# Pairing a nanobody loop with a DUF4926 strand

An exposed β-strand offers backbone hydrogen bonds to any chain that can lie alongside it, but that chain must also suit the surrounding side chains. On this target, a DUF4926 domain-containing protein from Gemmatimonadota, those include acidic groups, tyrosine rings and aliphatic residues. The problem for a nanobody (VHH) is to cover the nonpolar surface without burying charges that have no partner.

All structures and effects on binding described here come from computational prediction, not from experiment.

Target sequence: MRYATIVEMLDYAGGHDQVVRITTTDDYQVTGIPTSVDTDPEALEVYLRPVGAEDTEIAVLLTHIKDVQIT

Starting nanobody: EVQLVESGGGLVKPGGSLRLSCAASGFTSSLHKDFWFRQAPGKEREFVSAIDSGGNTKYADSVKGRFTISRDNAKNSLYLQMNSLRAEDTAVYYCVTREEIIHHAIVYWGQGTLVTVSS

Co-folded model of the target and the binder:
């Protein structure tokens, strides 16, 4: 999946409180609602809140994402 | 599972001082970066200060020279010394920790402690 498409999907899902499933380039899967997408070259991360977690976020490098699926 | 509990918030007059504490438990690594964030009513969460695993500190421009972050690794505790407080410092203050693991980072948030600066 192209980088621009990944960013657009994460932004869309975050703005609509939608759960995504992210597949990393090493085939690991992360699931949650995007809370912030940071495209600053010094950051390049998406933050996600896992479903049911109120005080935990996961940060994933945008360059390590190969696929995003809105669920 | 990391758990973070803030304390030390309260009501203080402008020009006053307050010390926030954050008790942490459940770390799987000693290599983590700790933060204070705050959120004023009706505003987004805002970075206040950070301390990395090597003890290097950073501050938002709005608090430089007035706030000091520190950490006591033996007690698993993070502190924010706040001096010369102003009305605009009124917010819920959150202790935040970032722990790096193999595939991603995990960011833990405390529940927050309210600081009110008012005459």
């Amino acid at each position: 999946m192209r980088y621009a498409t990944i960013v657009e999907m994460l932004d869309y899902a975050g703005g609509h409180d939608q759960v995504v499933r992210i597949t990393t380039t090493d085939d690991y899967q992360v699931t949650g609602i995007p809370t912030s997408v940071d495209t600053d070259p010094e950051a390049l991360e998406v933050y996600l809140r896992p479903v049911g977690a109120e005080d935990t976020e996961i940060a994933v490098l945008l360059t390590h994402i190969k696929d995003v699926q809105i669920t | 599972e990391v758990q973070l509990v803030e304390s030390g918030g309260g009501l203080v007059k402008p020009g006053g001082s307050l010390r926030l504490s954050c008790a942490a438990s459940g770390f799987t690594s000693s290599l983590h970066k700790d933060f204070w964030f705050r959120q004023a009513p009706g505003k987004e969460r805002e970075f206040v200060s950070a301390i990395d695993s090597g003890g290097n500190t950073k501050y938002a421009d709005s608090v430089k020279g007035r706030f000091t972050i520190s950490r006591d690794n033996a007690k698993n505790s993070l502190y924010l010394q706040m001096n010369s407080l102003r009305a605009e410092d009124t917010a819920v203050y959150y202790c935040v920790t970032r722990e790096e693991i193999i595939h991603h980072a995990i960011v833990y948030w405390g529940q927050g402690t309210l600081v009110t600066v008012s005459s």

Residues are numbered sequentially along each chain, without an antibody numbering scheme. Each variant is built on the working design, meaning the best so far, and is compared with it. The starting nanobody fills that role first.

## 1. p.Arg98Gly

What happens when Arg98, in the binder's CDR3 loop, becomes glycine?

Prediction: The variant is expected to be a much weaker binder. Arg98 forms a salt bridge with target Glu45 and a hydrogen bond with target Tyr47. Glycine has no side chain to supply either, and no reliable bound arrangement emerges. Arg98 stays.

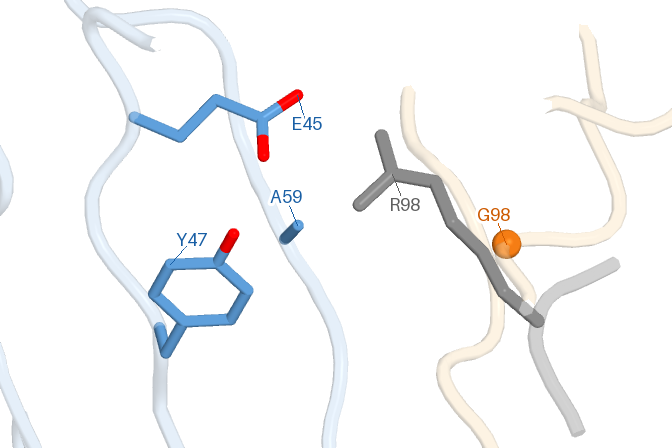
The p.Arg98Gly site, with the old side chain in gray, the new residue in orange and target Glu45, Tyr47 and Ala59 in blue. The close-ups each come from a single predicted structure, whose polar contacts are dashed; only those that persist from model to model count as bonds in the text.

## 2. p.Arg98Ile

How does a branched hydrocarbon, isoleucine, fare at the same position?

Prediction: Predicted affinity is far lower, and the substitution is dropped. Isoleucine has bulk but can neither pair with the charge of target Glu45 nor hydrogen-bond to Tyr47 through its side chain. The binder's placement becomes uncertain.

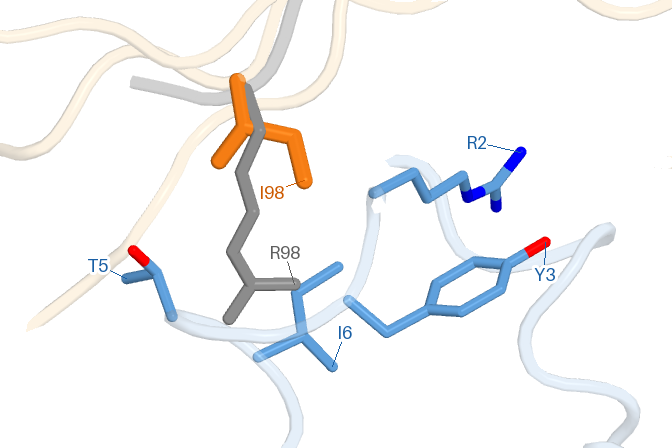
The p.Arg98Ile site, with the old binder laid onto the new pose, near target Arg2, Tyr3, Thr5 and Ile6.

## 3. p.Ala105Met

What follows from lengthening CDR3 residue Ala105 to methionine?

Prediction: The change is predicted to be strongly deleterious. Ala105 shares a backbone hydrogen bond with target Ala59, whereas the methionine variant has no dependable docked position. Backbone pairing brings chains close together, so a long side chain may lack room. Alanine is retained.

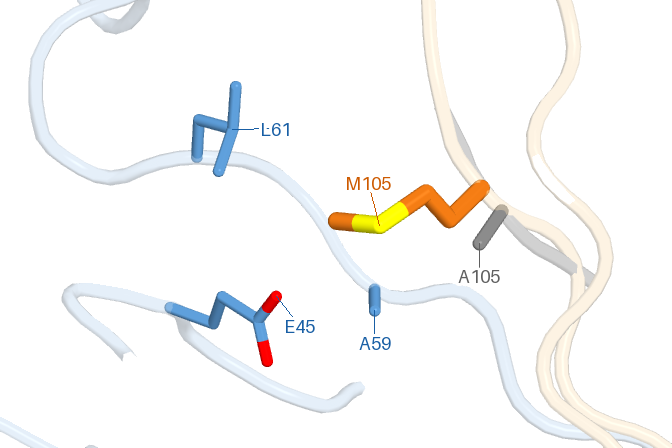
The p.Ala105Met site beside target Glu45, Ala59 and Leu61.

## 4. p.Arg98Met

Methionine is long and flexible, like arginine. What does it do at binder position 98?

Prediction: It underperforms severely in silico. The groups that engage target Glu45 and Tyr47 are gone, and the complex cannot be modelled with confidence. Reach alone apparently cannot replace arginine's charged tip, so the working design is unchanged.

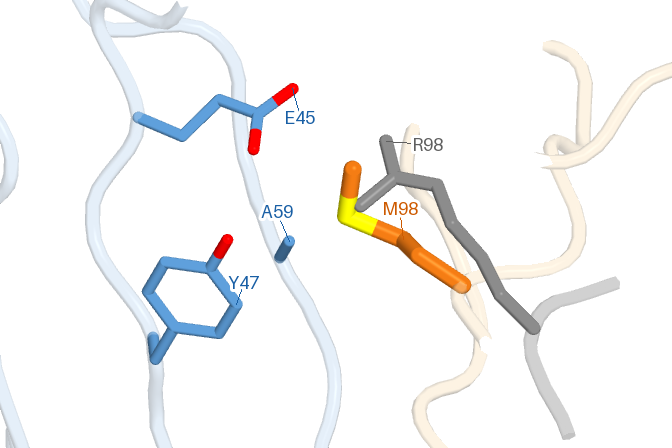
The p.Arg98Met site with target Glu45, Tyr47 and Ala59.

## 5. p.Ile106His

What is the effect of replacing CDR3 residue Ile106 with histidine?

Prediction: Predicted binding is weaker. Ile106 only grazes target Thr56 and Glu57, yet histidine leaves the binding mode unresolved. Such light contacts explain little, though isoleucine might help the loop hold an extended shape. Ile106 remains.

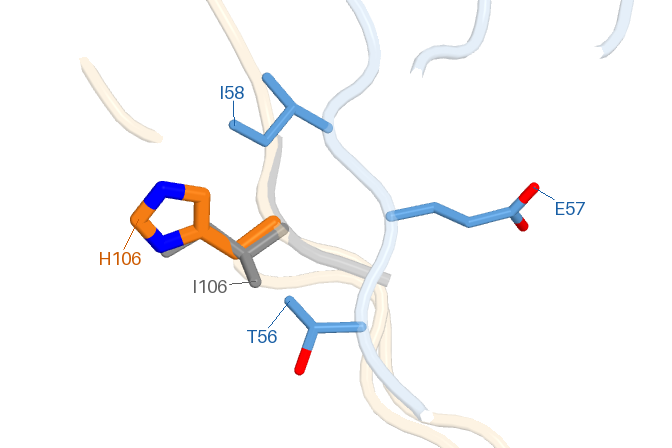
The p.Ile106His site alongside target Thr56, Glu57 and Ile58.

## 6. p.Val107Ile

How does the design respond when CDR3 residue Val107 becomes isoleucine?

Prediction: The variant is expected to be a stronger binder. Both residues rest against target Tyr47 and Glu57 and share a backbone hydrogen bond with Glu57. The extra carbon plausibly fills this space better, although binder Arg98 loses its hydrogen bond to Tyr47. Ile107 enters the working design.

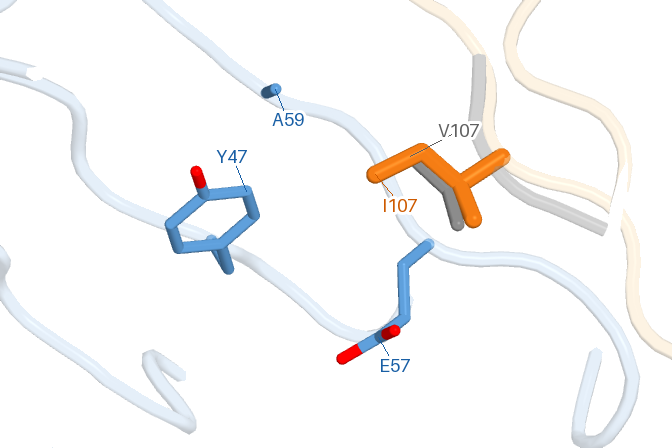
The p.Val107Ile site with target Tyr47, Glu57 and Ala59.

## 7. p.Ile101Leu

What happens when CDR3 residue Ile101 is exchanged for its isomer, leucine?

Prediction: Predicted affinity is higher. Neither residue touches the target consistently, so contacts do not explain the gain. Moving the branch point away from the backbone may ease the loop's conformation. Leu101 is carried forward with Ile107.

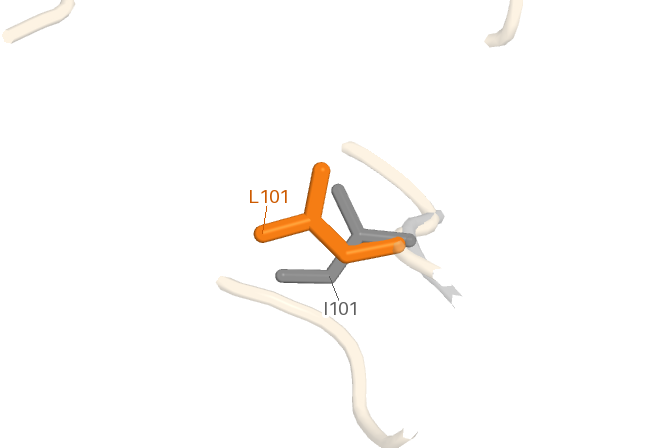
The p.Ile101Leu site, with no target residue close enough to draw.

## 8. p.His103Arg

How does arginine compare with histidine at CDR3 position 103?

Prediction: Arginine underperforms in silico. His103 hydrogen-bonds to target Asp26 and lies against Tyr28. Arginine keeps the tyrosine contact and makes a salt bridge with Asp26, but that may not repay the cost of ordering and desolvating a long, charged side chain. His103 stays.

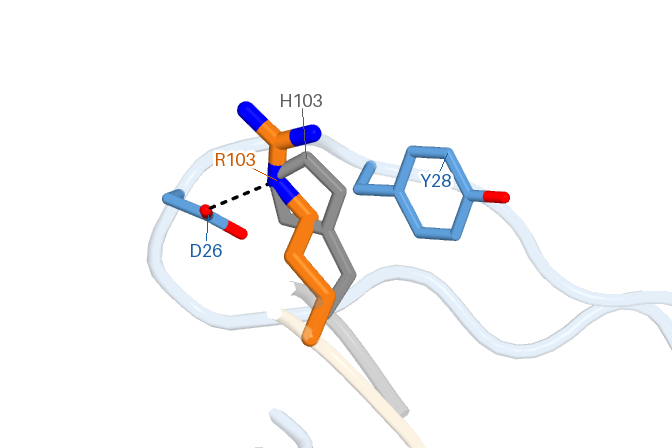
The p.His103Arg site beside target Asp26 and Tyr28.

## 9. p.His104Tyr

What does a larger ring, tyrosine, do in place of CDR3 residue His104?

Prediction: The substitution is predicted to be neutral. Histidine nestles against target Tyr28 and Ile58, and tyrosine keeps both contacts while also reaching Val30. The added contact brings no clear advantage, suggesting that either ring covers this patch adequately. The working design keeps His104.

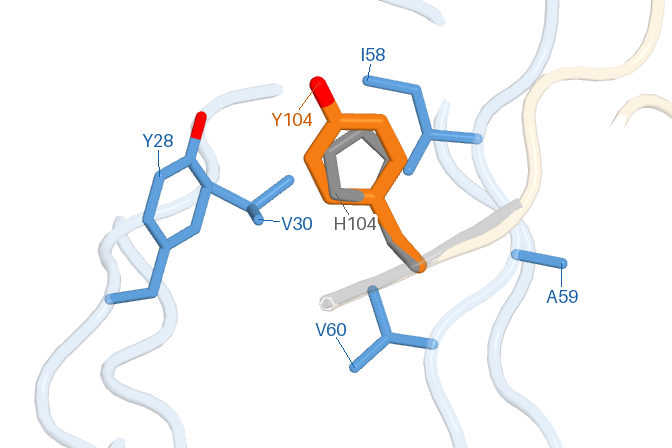
The p.His104Tyr site among target Tyr28, Val30, Ile58, Ala59 and Val60.

## 10. p.His103Ser

What follows when the binder's His103 becomes a small, polar serine?

Prediction: Predicted binding is weaker. Serine keeps a hydrogen bond to target Asp26 but loses the contact with Tyr28. It touches target Thr24 and His64, hydrogen-bonds to His64 and pairs its backbone with Leu61, while binder His104 gains contact with target Val60. This rearrangement apparently suits the site less well despite its new interactions, and it is not adopted.

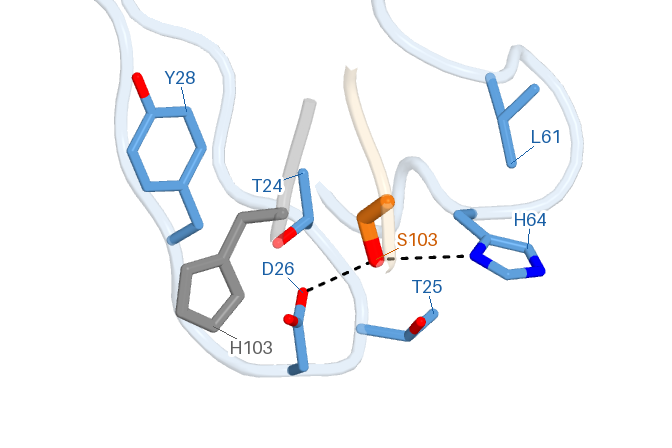
The p.His103Ser site with target Thr24, Asp26, Tyr28, Leu61 and His64.

## 11. p.Ile107Asn

How does a polar amide, asparagine, fare in place of the binder's Ile107?

Prediction: This change is predicted to be deleterious. Asparagine preserves the contact and backbone bond with target Glu57 and adds another hydrogen bond to it, but no longer meets Tyr47. Nonpolar contact with that ring seems worth more than the new bond. Ile107 is retained.

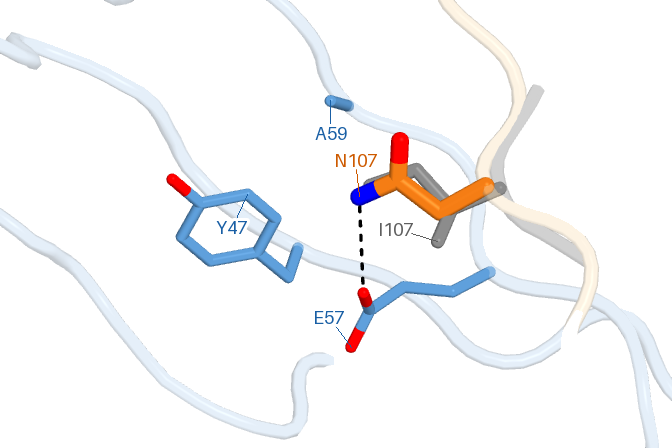
The p.Ile107Asn site near target Tyr47, Glu57 and Ala59.

## 12. p.Arg98Ile

With Leu101 and Ile107 now in the binder, what does isoleucine do at position 98?

Prediction: Predicted affinity is again far lower. In this background Arg98 holds only its salt bridge with target Glu45, yet replacing it still leaves no trustworthy pose. This points to the charge pair as its main contribution, and arginine stays.

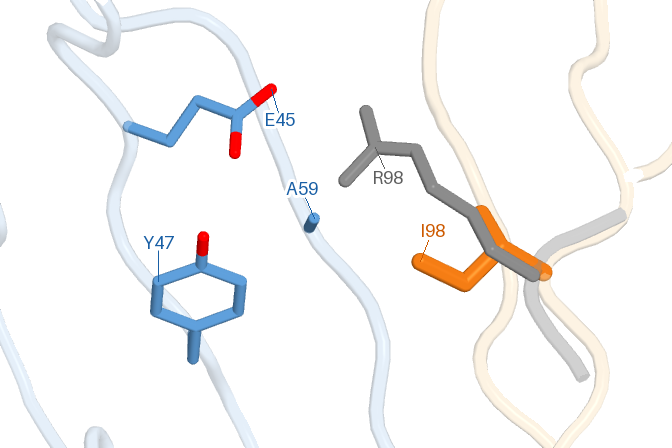
The p.Arg98Ile site with target Glu45, Tyr47 and Ala59.

## 13. p.Ala105Val

Valine is common in β-strands. What is its effect at binder position 105?

Prediction: The variant is expected to be a far weaker binder. Valine keeps alanine's backbone hydrogen bond with target Ala59 and also presses against that residue, so no lost contact accounts for the result. Taken with the methionine variant, it suggests that added bulk strains the close pairing. Ala105 remains.

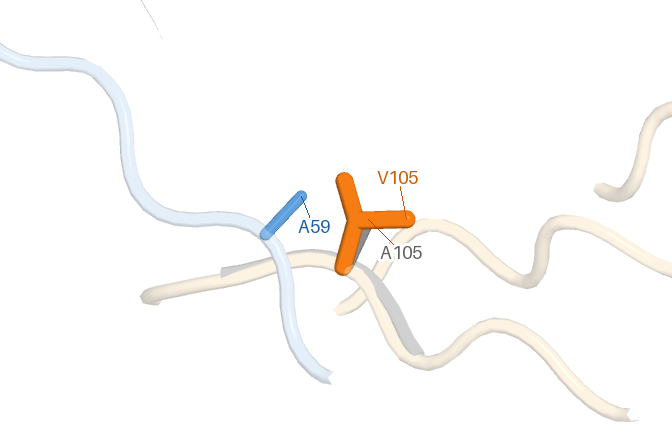
The p.Ala105Val site next to target Ala59.

## 14. p.Ile107Phe

What happens when the binder's Ile107 gives way to aromatic phenylalanine?

Prediction: The variant underperforms the working design in silico and is set aside. Phenylalanine maintains the interactions with target Tyr47 and Glu57 and extends to Ala59, but binder framework residue Trp109 loses its hydrogen bond to Glu57. The ring may be large enough to disturb its neighbours.

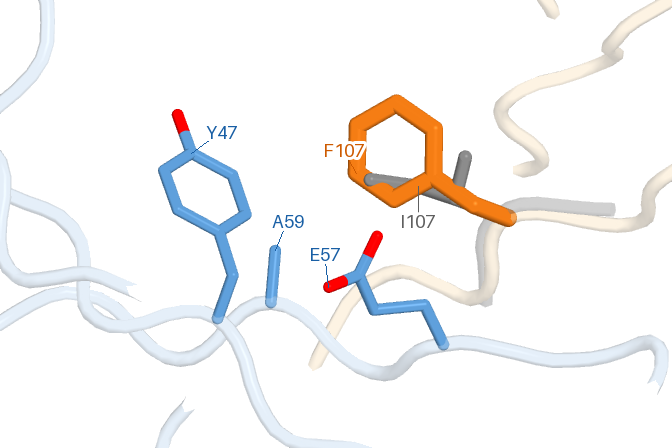
The p.Ile107Phe site beside target Tyr47, Glu57 and Ala59.

## 15. p.Ile107Arg

How does positively charged arginine fare at the same position?

Prediction: Predicted binding is weaker. Arginine keeps isoleucine's contacts with target Tyr47 and Glu57 and adds a salt bridge to Glu57, while binder Arg98 regains its hydrogen bond to Tyr47. The contacts do not explain the decline, though arginine's flexibility and desolvation cost might. Ile107 stays.

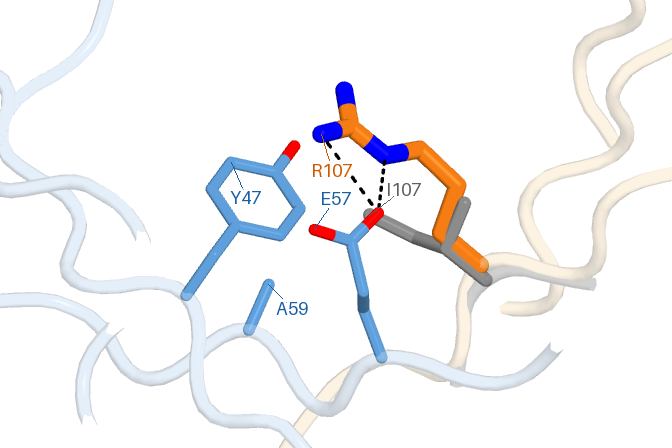
The p.Ile107Arg site with target Tyr47, Glu57 and Ala59.

## 16. p.Ser29Met

What is the effect of changing Ser29, in the binder's CDR1 loop, to methionine?

Prediction: The substitution is predicted to be beneficial. Neither serine nor methionine makes lasting contact with the target, so the interface offers no direct explanation. An indirect effect on loop shape is possible. Met29 joins the working design.

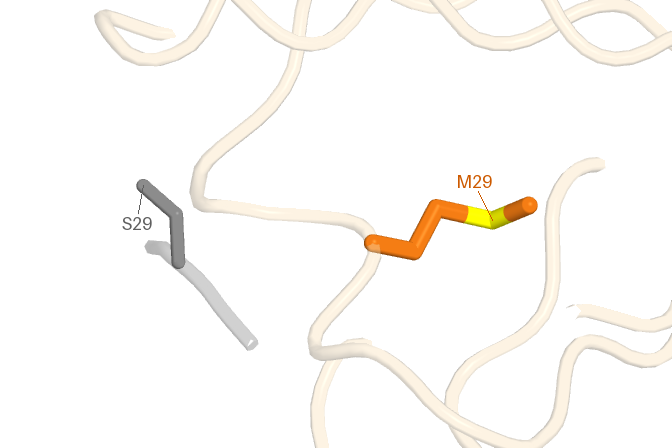
The p.Ser29Met site, with the old binder laid onto the new pose and no target residue near enough to draw.

## 17. p.His104Gly

What follows when the binder's His104 becomes glycine?

Prediction: Predicted affinity is much lower. The contacts with target Tyr28 and Ile58 disappear, and glycine merely brushes Ala59, Val60 and Leu61. Binder His103 gains contact with target Thr24 and a backbone bond with Leu61, but these do not compensate. Since tyrosine is tolerated, covering this patch probably matters, and glycine may also loosen the loop. His104 is kept.

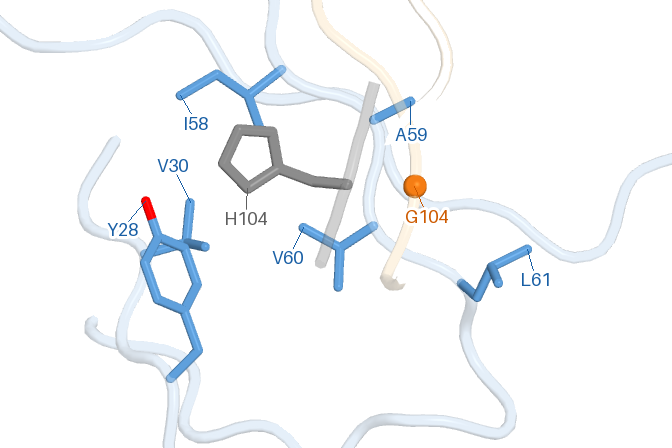
The p.His104Gly site among target Tyr28, Val30, Ile58, Ala59, Val60 and Leu61.

## The resulting design

The best design overall is variant 16, which combines p.Ser29Met, p.Ile101Leu and p.Val107Ile. It greatly outperforms the starting nanobody in silico, although its modelled interface is only moderately certain.

Final sequence: EVQLVESGGGLVKPGGSLRLSCAASGFTMSLHKDFWFRQAPGKEREFVSAIDSGGNTKYADSVKGRFTISRDNAKNSLYLQMNSLRAEDTAVYYCVTREELIHHAIIYWGQGTLVTVSS

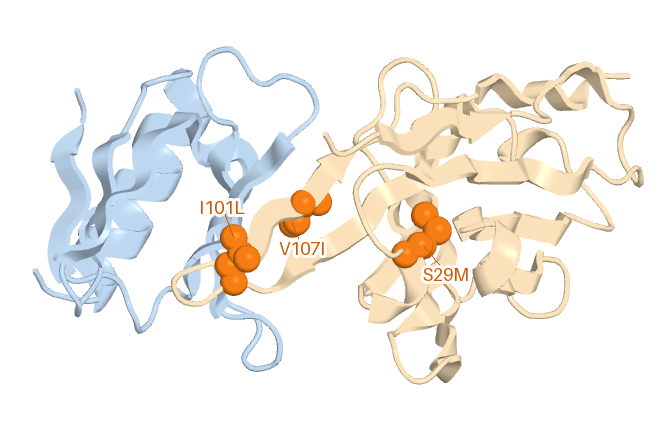
The whole final complex, with the target in pale blue, the binder in pale orange and the side chains that differ from the start as orange spheres.

## What this target wants from a binder

The predictions favor a binder that runs alongside the target's strand, with backbone hydrogen bonds from binder Ala105, Ile107 and Trp109 to target Ala59, Glu57 and Asp55, respectively. In the final model, framework residues Trp109 and Gln111 also hydrogen-bond to target Glu57 and Asp55, though no variant tests them.

Around that pairing, the preferred binder side chains are arginine at 98 to meet target Glu45, histidine at 103 to engage target Asp26 and Tyr28, and a histidine or tyrosine ring at 104 to cover target Tyr28 and Ile58. Position 105 does best with a small alanine, and 107 with a medium-sized aliphatic isoleucine against target Tyr47. The binder's Met29, Leu101 and Ile106 are also favored, for reasons that direct contacts do not reveal.

The predictions argue against removing the charge at 98, enlarging 105, stripping the ring from 104, or placing a polar, charged or aromatic residue at 107. They also caution against choosing a residue just because it adds a salt bridge or hydrogen bond: at 103 and 107, variants that gain such bonds still have lower predicted affinity.